# Reading the interface between a nanobody and mouse Tldc2

The target, mouse TLD domain-containing protein 2 (Tldc2): MEDTLSGEEGEEEEEEEPAPAPAPQDPVEPQLTEASQVLGASEIKQLSLHLPPRVTGHPWSLVFCTSRDGFSLRRLYRQMEGHSGPVLLLLRDQDGQMFGAFSSSAIRLSKGFYGTGETFLFSFSPQLKVFKWTGHNSFFVKGDLDSLMMGSGSGQFGLWLDGDLYHGGSYPCATFNNEVLARREQFCIKELEAWVLS

The starting nanobody: EVQLLESGGGEVQPGGSLRLSCAASGFTFSDYEINWYRQAPGKQREWVSTIYSGGSTHYAESVKGRFTISRDNAKNTLYLQMSSLRAEDTAVYYCAVDEYTGSSKVEYWGQGTLVTVKP

The two are predicted to dock like this:
């Protein structure tokens, strides 16, 4: 209890370690190559718990963001070249809502839907909701030159992004049985980020 | 072969204006969205503005209200009118386009034009 007066000085402040030793790092906690402008550390940690085991231990590498690379879907496809995935898309809209998708593979131009049931949609409102594959269809990702779609059924897309990467939409769809990801079915993007997890 | 040639950079006082041009050739200019980017010393290249093939425009927040992108499809020329310039606008400015032809996906960049806003 009693410390010595001066020897301790060096400032017992070295006793800075009384803070509980940090728990051993959970191996699933991600290492990002740079800071996200969409999600903070708490959201990143929550989302990482839902990622498939095969990405555990791999850093998240930012390959595209709209504020740096431009509001252009064609630019997103360009920056995806050379990557095989998997990919996290993180969006913040003009209302401040955070949402997005995990794609089992890279975002690319395609003739039809591709991907696997590892693909999911998510939203924060403010608590994380993850919308996993229902098994009702296999409409995971479809990349057209002027639109990107994820999840489908009955003519509606779970997440739809326009070629300008500014306008988008979200509807419940059969692939994920998701809720509308943003505050409303139509939204405008403030920031979109694409992260490769391999 | 696609070529993009920027011009119009120079030194200017804070609050001043410059107009940048990007002369384009080797592709059907009117079919493509065209972009302006900039790179300040020691920083990553960053997006400034896009004009889409239909004529709509989008701007980075840092330049919104001060910069105006435009295009003249008859002259195959992209413009960036910059006004109310600030020291942080000092950078090399580039125009760029992503061309998709068949299975070929190629990005093209100009050589850049330097804008210096002197304090």
């Amino acid at each position: 209890m009693e410390d010595t007066l001066s020897g301790e000085e060096g400032e017992e402040e070295e006793e800075e370690e009384p803070a509980p030793a940090p728990a051993p790092q959970d191996p699933v906690e991600p290492q990002l190559t740079e800071a996200s402008q969409v999600l903070g550390a708490s959201e990143i940690k929550q989302l990482s718990l839902h990622l498939p085991p095969r990405v555990t231990g791999h850093p998240w590498s930012l390959v595209f963001c709209t504020s740096r690379d431009g509001f252009s879907l064609r630019r997103l496809y360009r920056q995806m070249e050379g990557h095989s995935g998997p990919v996290l898309l993180l969006l913040r809209d003009q209302d401040g809502q955070m949402f997005g998708a995990f794609s089992s593979s890279a975002i690319r131009l395609s003739k039809g839907f591709y991907g696997t049931g590892e693909t999911f949609l998510f939203s924060f409102s403010p608590q994380l909701k993850v919308f996993k594959w229902t098994g009702h269809n296999s409409f995971f990702v479809k990349g057209d030159l002027d639109s990107l779609m994820m999840g489908s059924g009955s003519g509606q897309f779970g997440l739809w992004l326009d070629g300008d990467l500014y306008h988008g939409g979200s509807y419940p769809c059969a692939t994920f049985n998701n809720e509308v990801l943003a505050r409303r079915e139509q939204f405008c993007i403030k920031e979109l980020e694409a992260w490769v997890l391999s | 072969e696609v070529q993009l040639l920027e011009s119009g950079g120079g030194e200017v006082q804070p609050g001043g204006s410059l107009r940048l041009s990007c002369a384009a050739s080797g592709f059907t200019f009117s079919d493509y969205e065209i972009n302006w980017y900039r790179q300040a010393p020691g920083k990553q290249r960053e997006w400034v503005s896009t004009i889409y093939s239909g004529g709509s425009t989008h701007y980075a927040e840092s330049v919104k209200g001060r910069f105006t992108i435009s295009r003249d499809n008859a002259k195959n020329t992209l413009y960036l009118q910059m006004s109310s310039l600030r020291a942080e606008d000092t950078a090399v400015y580039y125009c760029a386009v992503d061309e998709y032809t068949g299975s070929s996906k190629v990005e093209y960049w100009g050589q850049g034009t330097l804008v210096t806003v002197k304090p």

The site on Tldc2 includes three helical arginines, Arg74, Arg75 and Arg78, and nonpolar loop residues such as Phe71, Leu109 and Leu145. The nanobody's CDR3 loop faces the arginines and leucines, CDR2 lies against Phe71, and the framework meets the stretch around target Asp69.

Every structure and outcome here comes from computation, with no affinity measured. Numbering runs sequentially along each chain rather than by an antibody scheme. Each round edits the baseline, the best nanobody so far.

## CDR3 and the arginines

Q: Is Glu107Val predicted to improve binding, or is it a liability?

A: It's a serious liability in the prediction, so the baseline stands. Glu107, in CDR3, forms salt bridges with target Arg75 and Arg78 and rests against the latter. With valine, the nanobody has no reliable pose, plausibly because a hydrocarbon side chain cannot balance those charges.

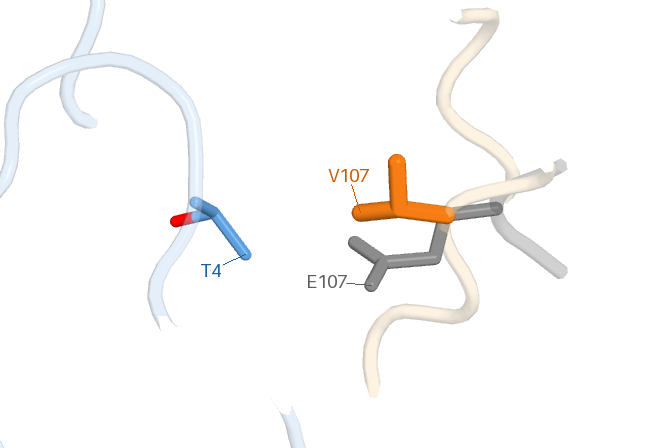
Glu107Val near target Thr4, with the old binder overlaid on the new pose, the old side chain gray, the new one orange and the target residue blue. In every panel, a dashed line is a polar contact in that particular model; the text goes by what most predictions agree on, which may be fewer bonds.

Q: If we make Asp98Tyr, do we lose predicted affinity?

A: Yes, it falls sharply, and we keep aspartate. Asp98, also in CDR3, makes a salt bridge with target Arg75. Tyrosine removes the charge and adds a bulky ring, and either could explain why no convincing complex emerges.

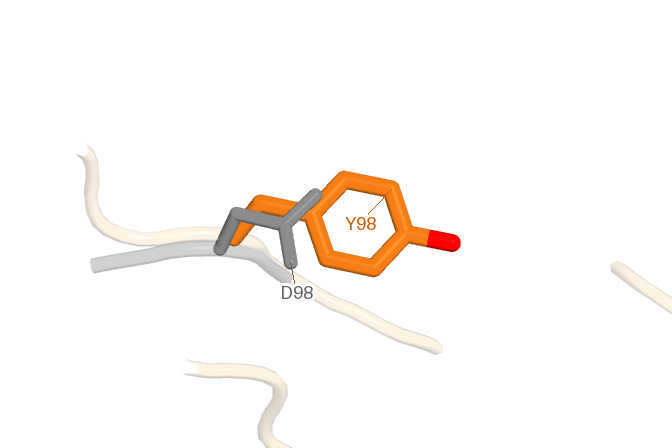
Asp98Tyr, with the old binder overlaid on the new pose.

## CDR1

Q: Would you expect Asp31Tyr to improve on the baseline?

A: No, it is predicted to be a large step backward and is dropped. Asp31, in CDR1, has no steady contact with the target, yet the variant cannot be placed with confidence. The contacts do not explain this loss.

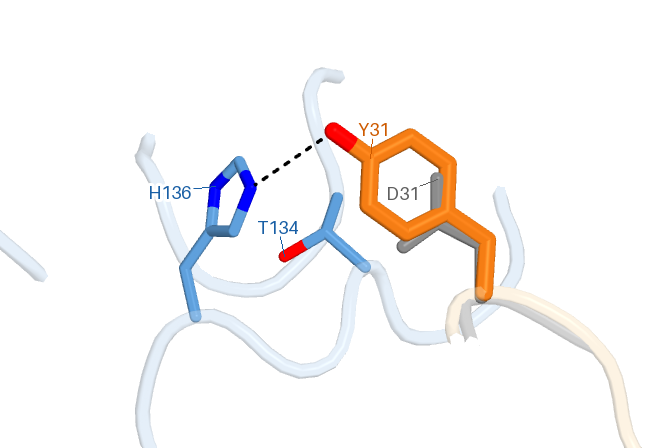
Asp31Tyr near target Thr134 and His136, with the old binder overlaid on the new pose.

## The acidic pair in CDR3

Q: Does Glu107Asp help predicted binding, or hurt it?

A: It helps slightly, and Asp107 enters the baseline. The shorter acid keeps its packing and salt bridge with target Arg78, though it loses the bridge to Arg75 in this model. Meanwhile, binder Asp98 gains packing against Arg75. The two acids may fit the arginines a little better this way.

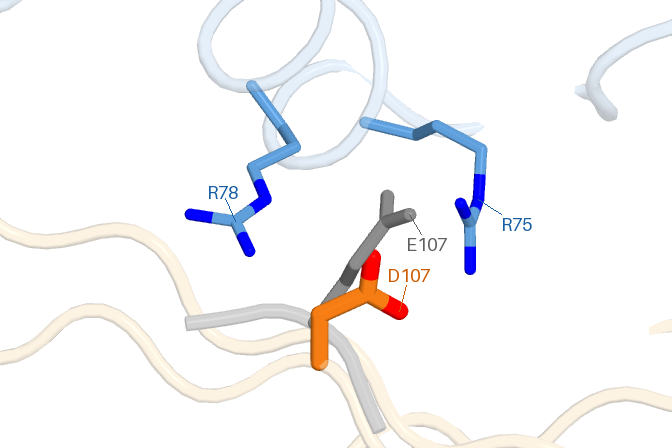
Glu107Asp with target Arg75 and Arg78.

Q: If we make Asp98Glu, does modelled affinity suffer?

A: Yes, it drops steeply, so Asp98 stays. In this baseline it lies against target Arg75 and bridges to both Arg75 and Arg78. Glutamate carries the same charge but gives no dependable pose, suggesting that one extra methylene misplaces the carboxylate.

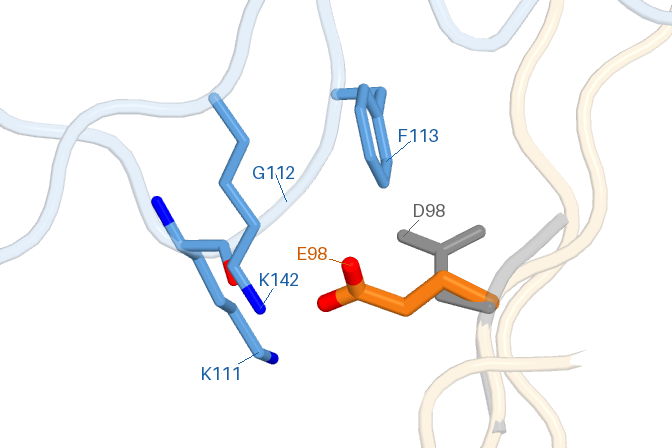
Asp98Glu near target Lys111, Phe113 and Lys142, with the old binder overlaid on the new pose.

Q: Is Asp107Ser predicted to be an improvement on the baseline?

A: No, it is a major setback, and we retain Asp107. The aspartate packs and pairs with target Arg78, while the serine variant's placement is uncertain. A small, neutral hydroxyl probably cannot replace that salt bridge.

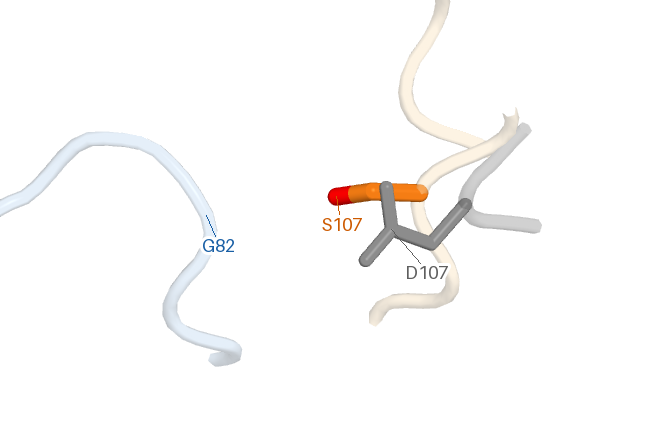
Asp107Ser near target Gly82, with the old binder overlaid on the new pose.

Q: Is Asp107Asn an asset to computed binding, or a liability?

A: It's a severe liability, and the baseline holds. Asparagine closely matches aspartate in shape but cannot form its salt bridge with target Arg78, and no trustworthy pose results. With both acids tolerated and all three neutral replacements faring badly, charge appears to be what position 107 needs.

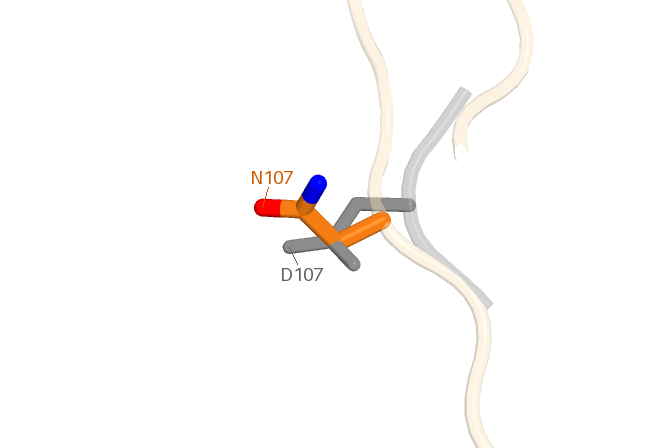
Asp107Asn, with the old binder overlaid on the new pose.

## CDR2 and the aromatic patch

Q: If we make His58Ser, should we expect to lose affinity?

A: Yes, predicted affinity falls a long way, and the edit is set aside. His58, in CDR2, leans on target Phe71 and Tyr166. Serine leaves the complex without a reliable arrangement, perhaps because it is too short to reach those rings.

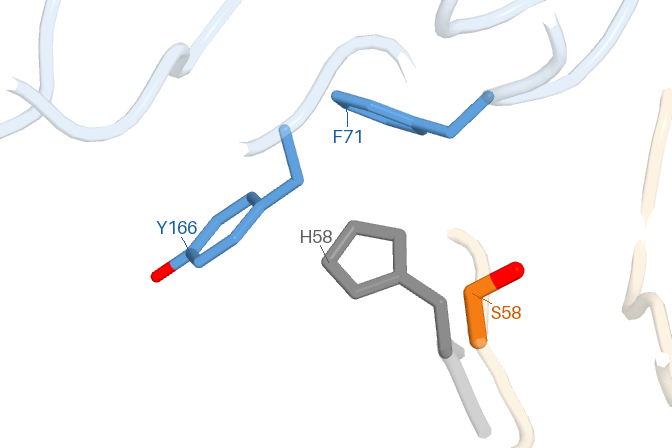
His58Ser with target Phe71 and Tyr166.

Q: Would you rank His58Asn above the baseline?

A: Yes, it is a large predicted improvement, and we carry it forward. Asn58 still sits against target Phe71 but gives up histidine's packing with Tyr166. Its amide reaches farther than serine's hydroxyl, which may separate those two variants, but the contacts do not explain its advantage over histidine.

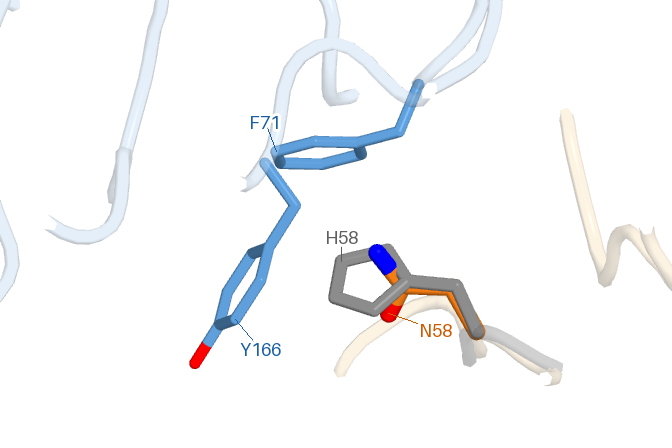
His58Asn with target Phe71 and Tyr166.

## Along the arginine helix

Q: With Asn58 in place, does Asp98Glu improve predicted binding, or weaken it?

A: It weakens it greatly again, and Asp98 remains. Aspartate's salt bridge to target Arg75 gives way to a pose too uncertain to interpret. The same result in two backgrounds supports the inference that length matters here.

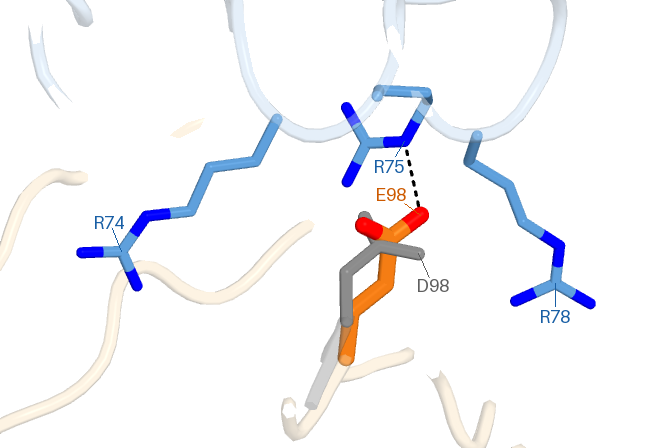
Asp98Glu with target Arg74, Arg75 and Arg78.

Q: If we make Asn35His and Lys105Leu together, do we lose predicted affinity?

A: No, we gain a great deal, and both edits join the baseline. In CDR3, Lys105 rests against target Glu81, whereas Leu105 nestles among target Arg74, Tyr77, Arg78, Leu109 and Leu145 and makes a backbone hydrogen bond to Arg78. In CDR1, Asn35 has no steady contact, and His35 only grazes target Ser72 and Arg75. Binder Tyr100 loses its packing and hydrogen bond with target Arg74.

Leucine plausibly suits this patch because the target's leucines, tyrosine ring and arginine stems all offer nonpolar surface. Still, this round changes two residues, so neither can take sole credit.

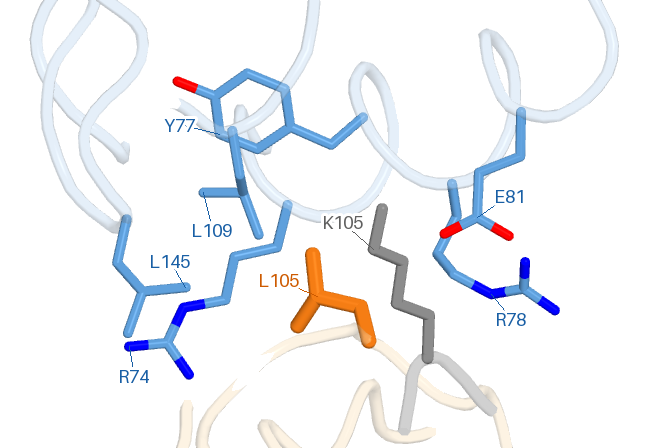
Lys105Leu with target Arg74, Tyr77, Arg78, Glu81, Leu109 and Leu145.

Q: Is Val106Arg predicted to outdo the baseline?

A: No, they are roughly equal, so Val106 stays. Either residue at this CDR3 position merely brushes target Arg78, which may be why the swap matters little. Elsewhere, binder Arg45 approaches the like charge of target Arg75, and binder Leu105 loses its packing with target Leu145, without a clear net cost.

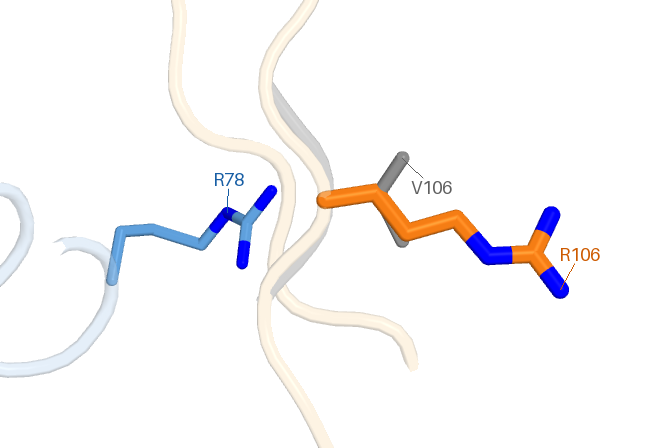
Val106Arg with target Arg78.

## Around target Phe71 and Ser72

Q: Does Asn58Tyr improve modelled binding, or is it a liability?

A: Neither; it's about neutral, and we keep Asn58. In this baseline, asparagine only skims target Phe71 and Tyr166. Tyrosine presses against both and against target Asp164, to which it also hydrogen-bonds.

Binder Glu33 trades its hydrogen bond with target Ser72 for a salt bridge with Arg74. Binder His35 settles against target Arg75, and binder Tyr52 gains a hydrogen bond to the backbone of target Gly163. Added contacts do not necessarily make a better design.

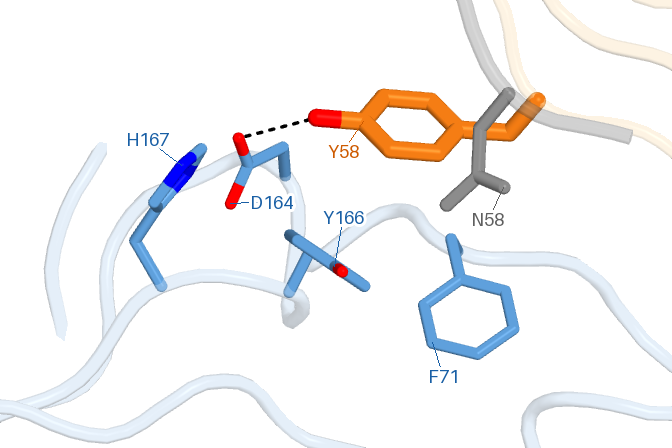
Asn58Tyr with target Phe71, Asp164, Tyr166 and His167.

Q: If we make His35Leu, does predicted affinity fall?

A: No, it is roughly kept, and the baseline is unchanged. His35 lightly touches target Ser72 and Arg75, and Leu35 grazes only Ser72. Binder Tyr52 gains a hydrogen bond to the backbone of target Asp164, while binder Asp98 loses packing with target Arg75. Histidine itself seems dispensable here.

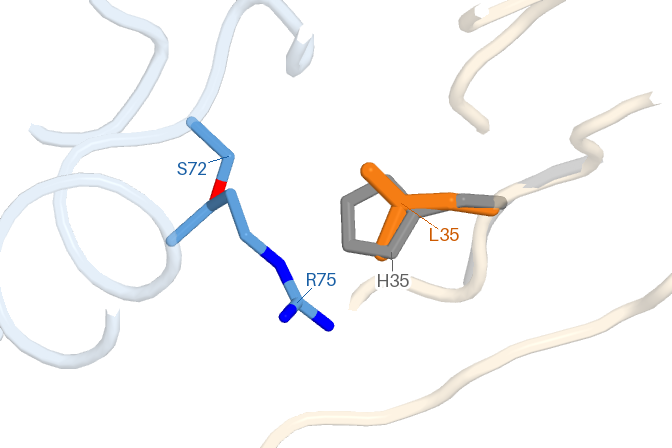
His35Leu with target Ser72 and Arg75.

## The whole interface

The best design carries Asn35His, His58Asn, Lys105Leu and Glu107Asp. It ranks far above the start, and its interface is predicted with confidence.

Its sequence: EVQLLESGGGEVQPGGSLRLSCAASGFTFSDYEIHWYRQAPGKQREWVSTIYSGGSTNYAESVKGRFTISRDNAKNTLYLQMSSLRAEDTAVYYCAVDEYTGSSLVDYWGQGTLVTVKP

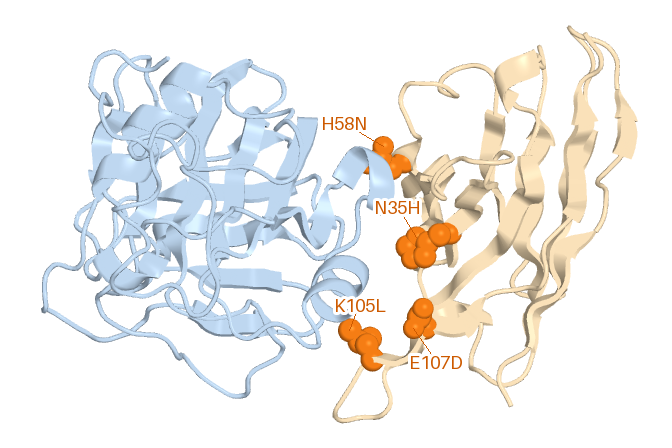
The final complex, with Tldc2 pale blue, the nanobody pale orange and the side chains that differ from the start as orange spheres.

Several unedited residues support this modelled interface, though their alternatives are untested. Framework Tyr37, Gln44 and Trp47 cover target Arg68 through Phe71. Binder Glu33 and Tyr52 hydrogen-bond to target Ser72 and the Phe71 backbone, respectively, and binder Tyr100 rests on target Leu145.

The predictions favor two CDR3 acids facing the target's arginines: aspartate specifically at 98, and aspartate slightly ahead of glutamate at 107, where it bridges both Arg75 and Arg78 in the final model. They favor leucine at 105 against the nonpolar patch, accompanied by histidine or leucine at 35, and asparagine or tyrosine at 58 beside target Phe71. Position 106 accepts valine or arginine. They argue against a neutral residue at 107, a longer side chain at 98, serine at 58 and tyrosine at 31.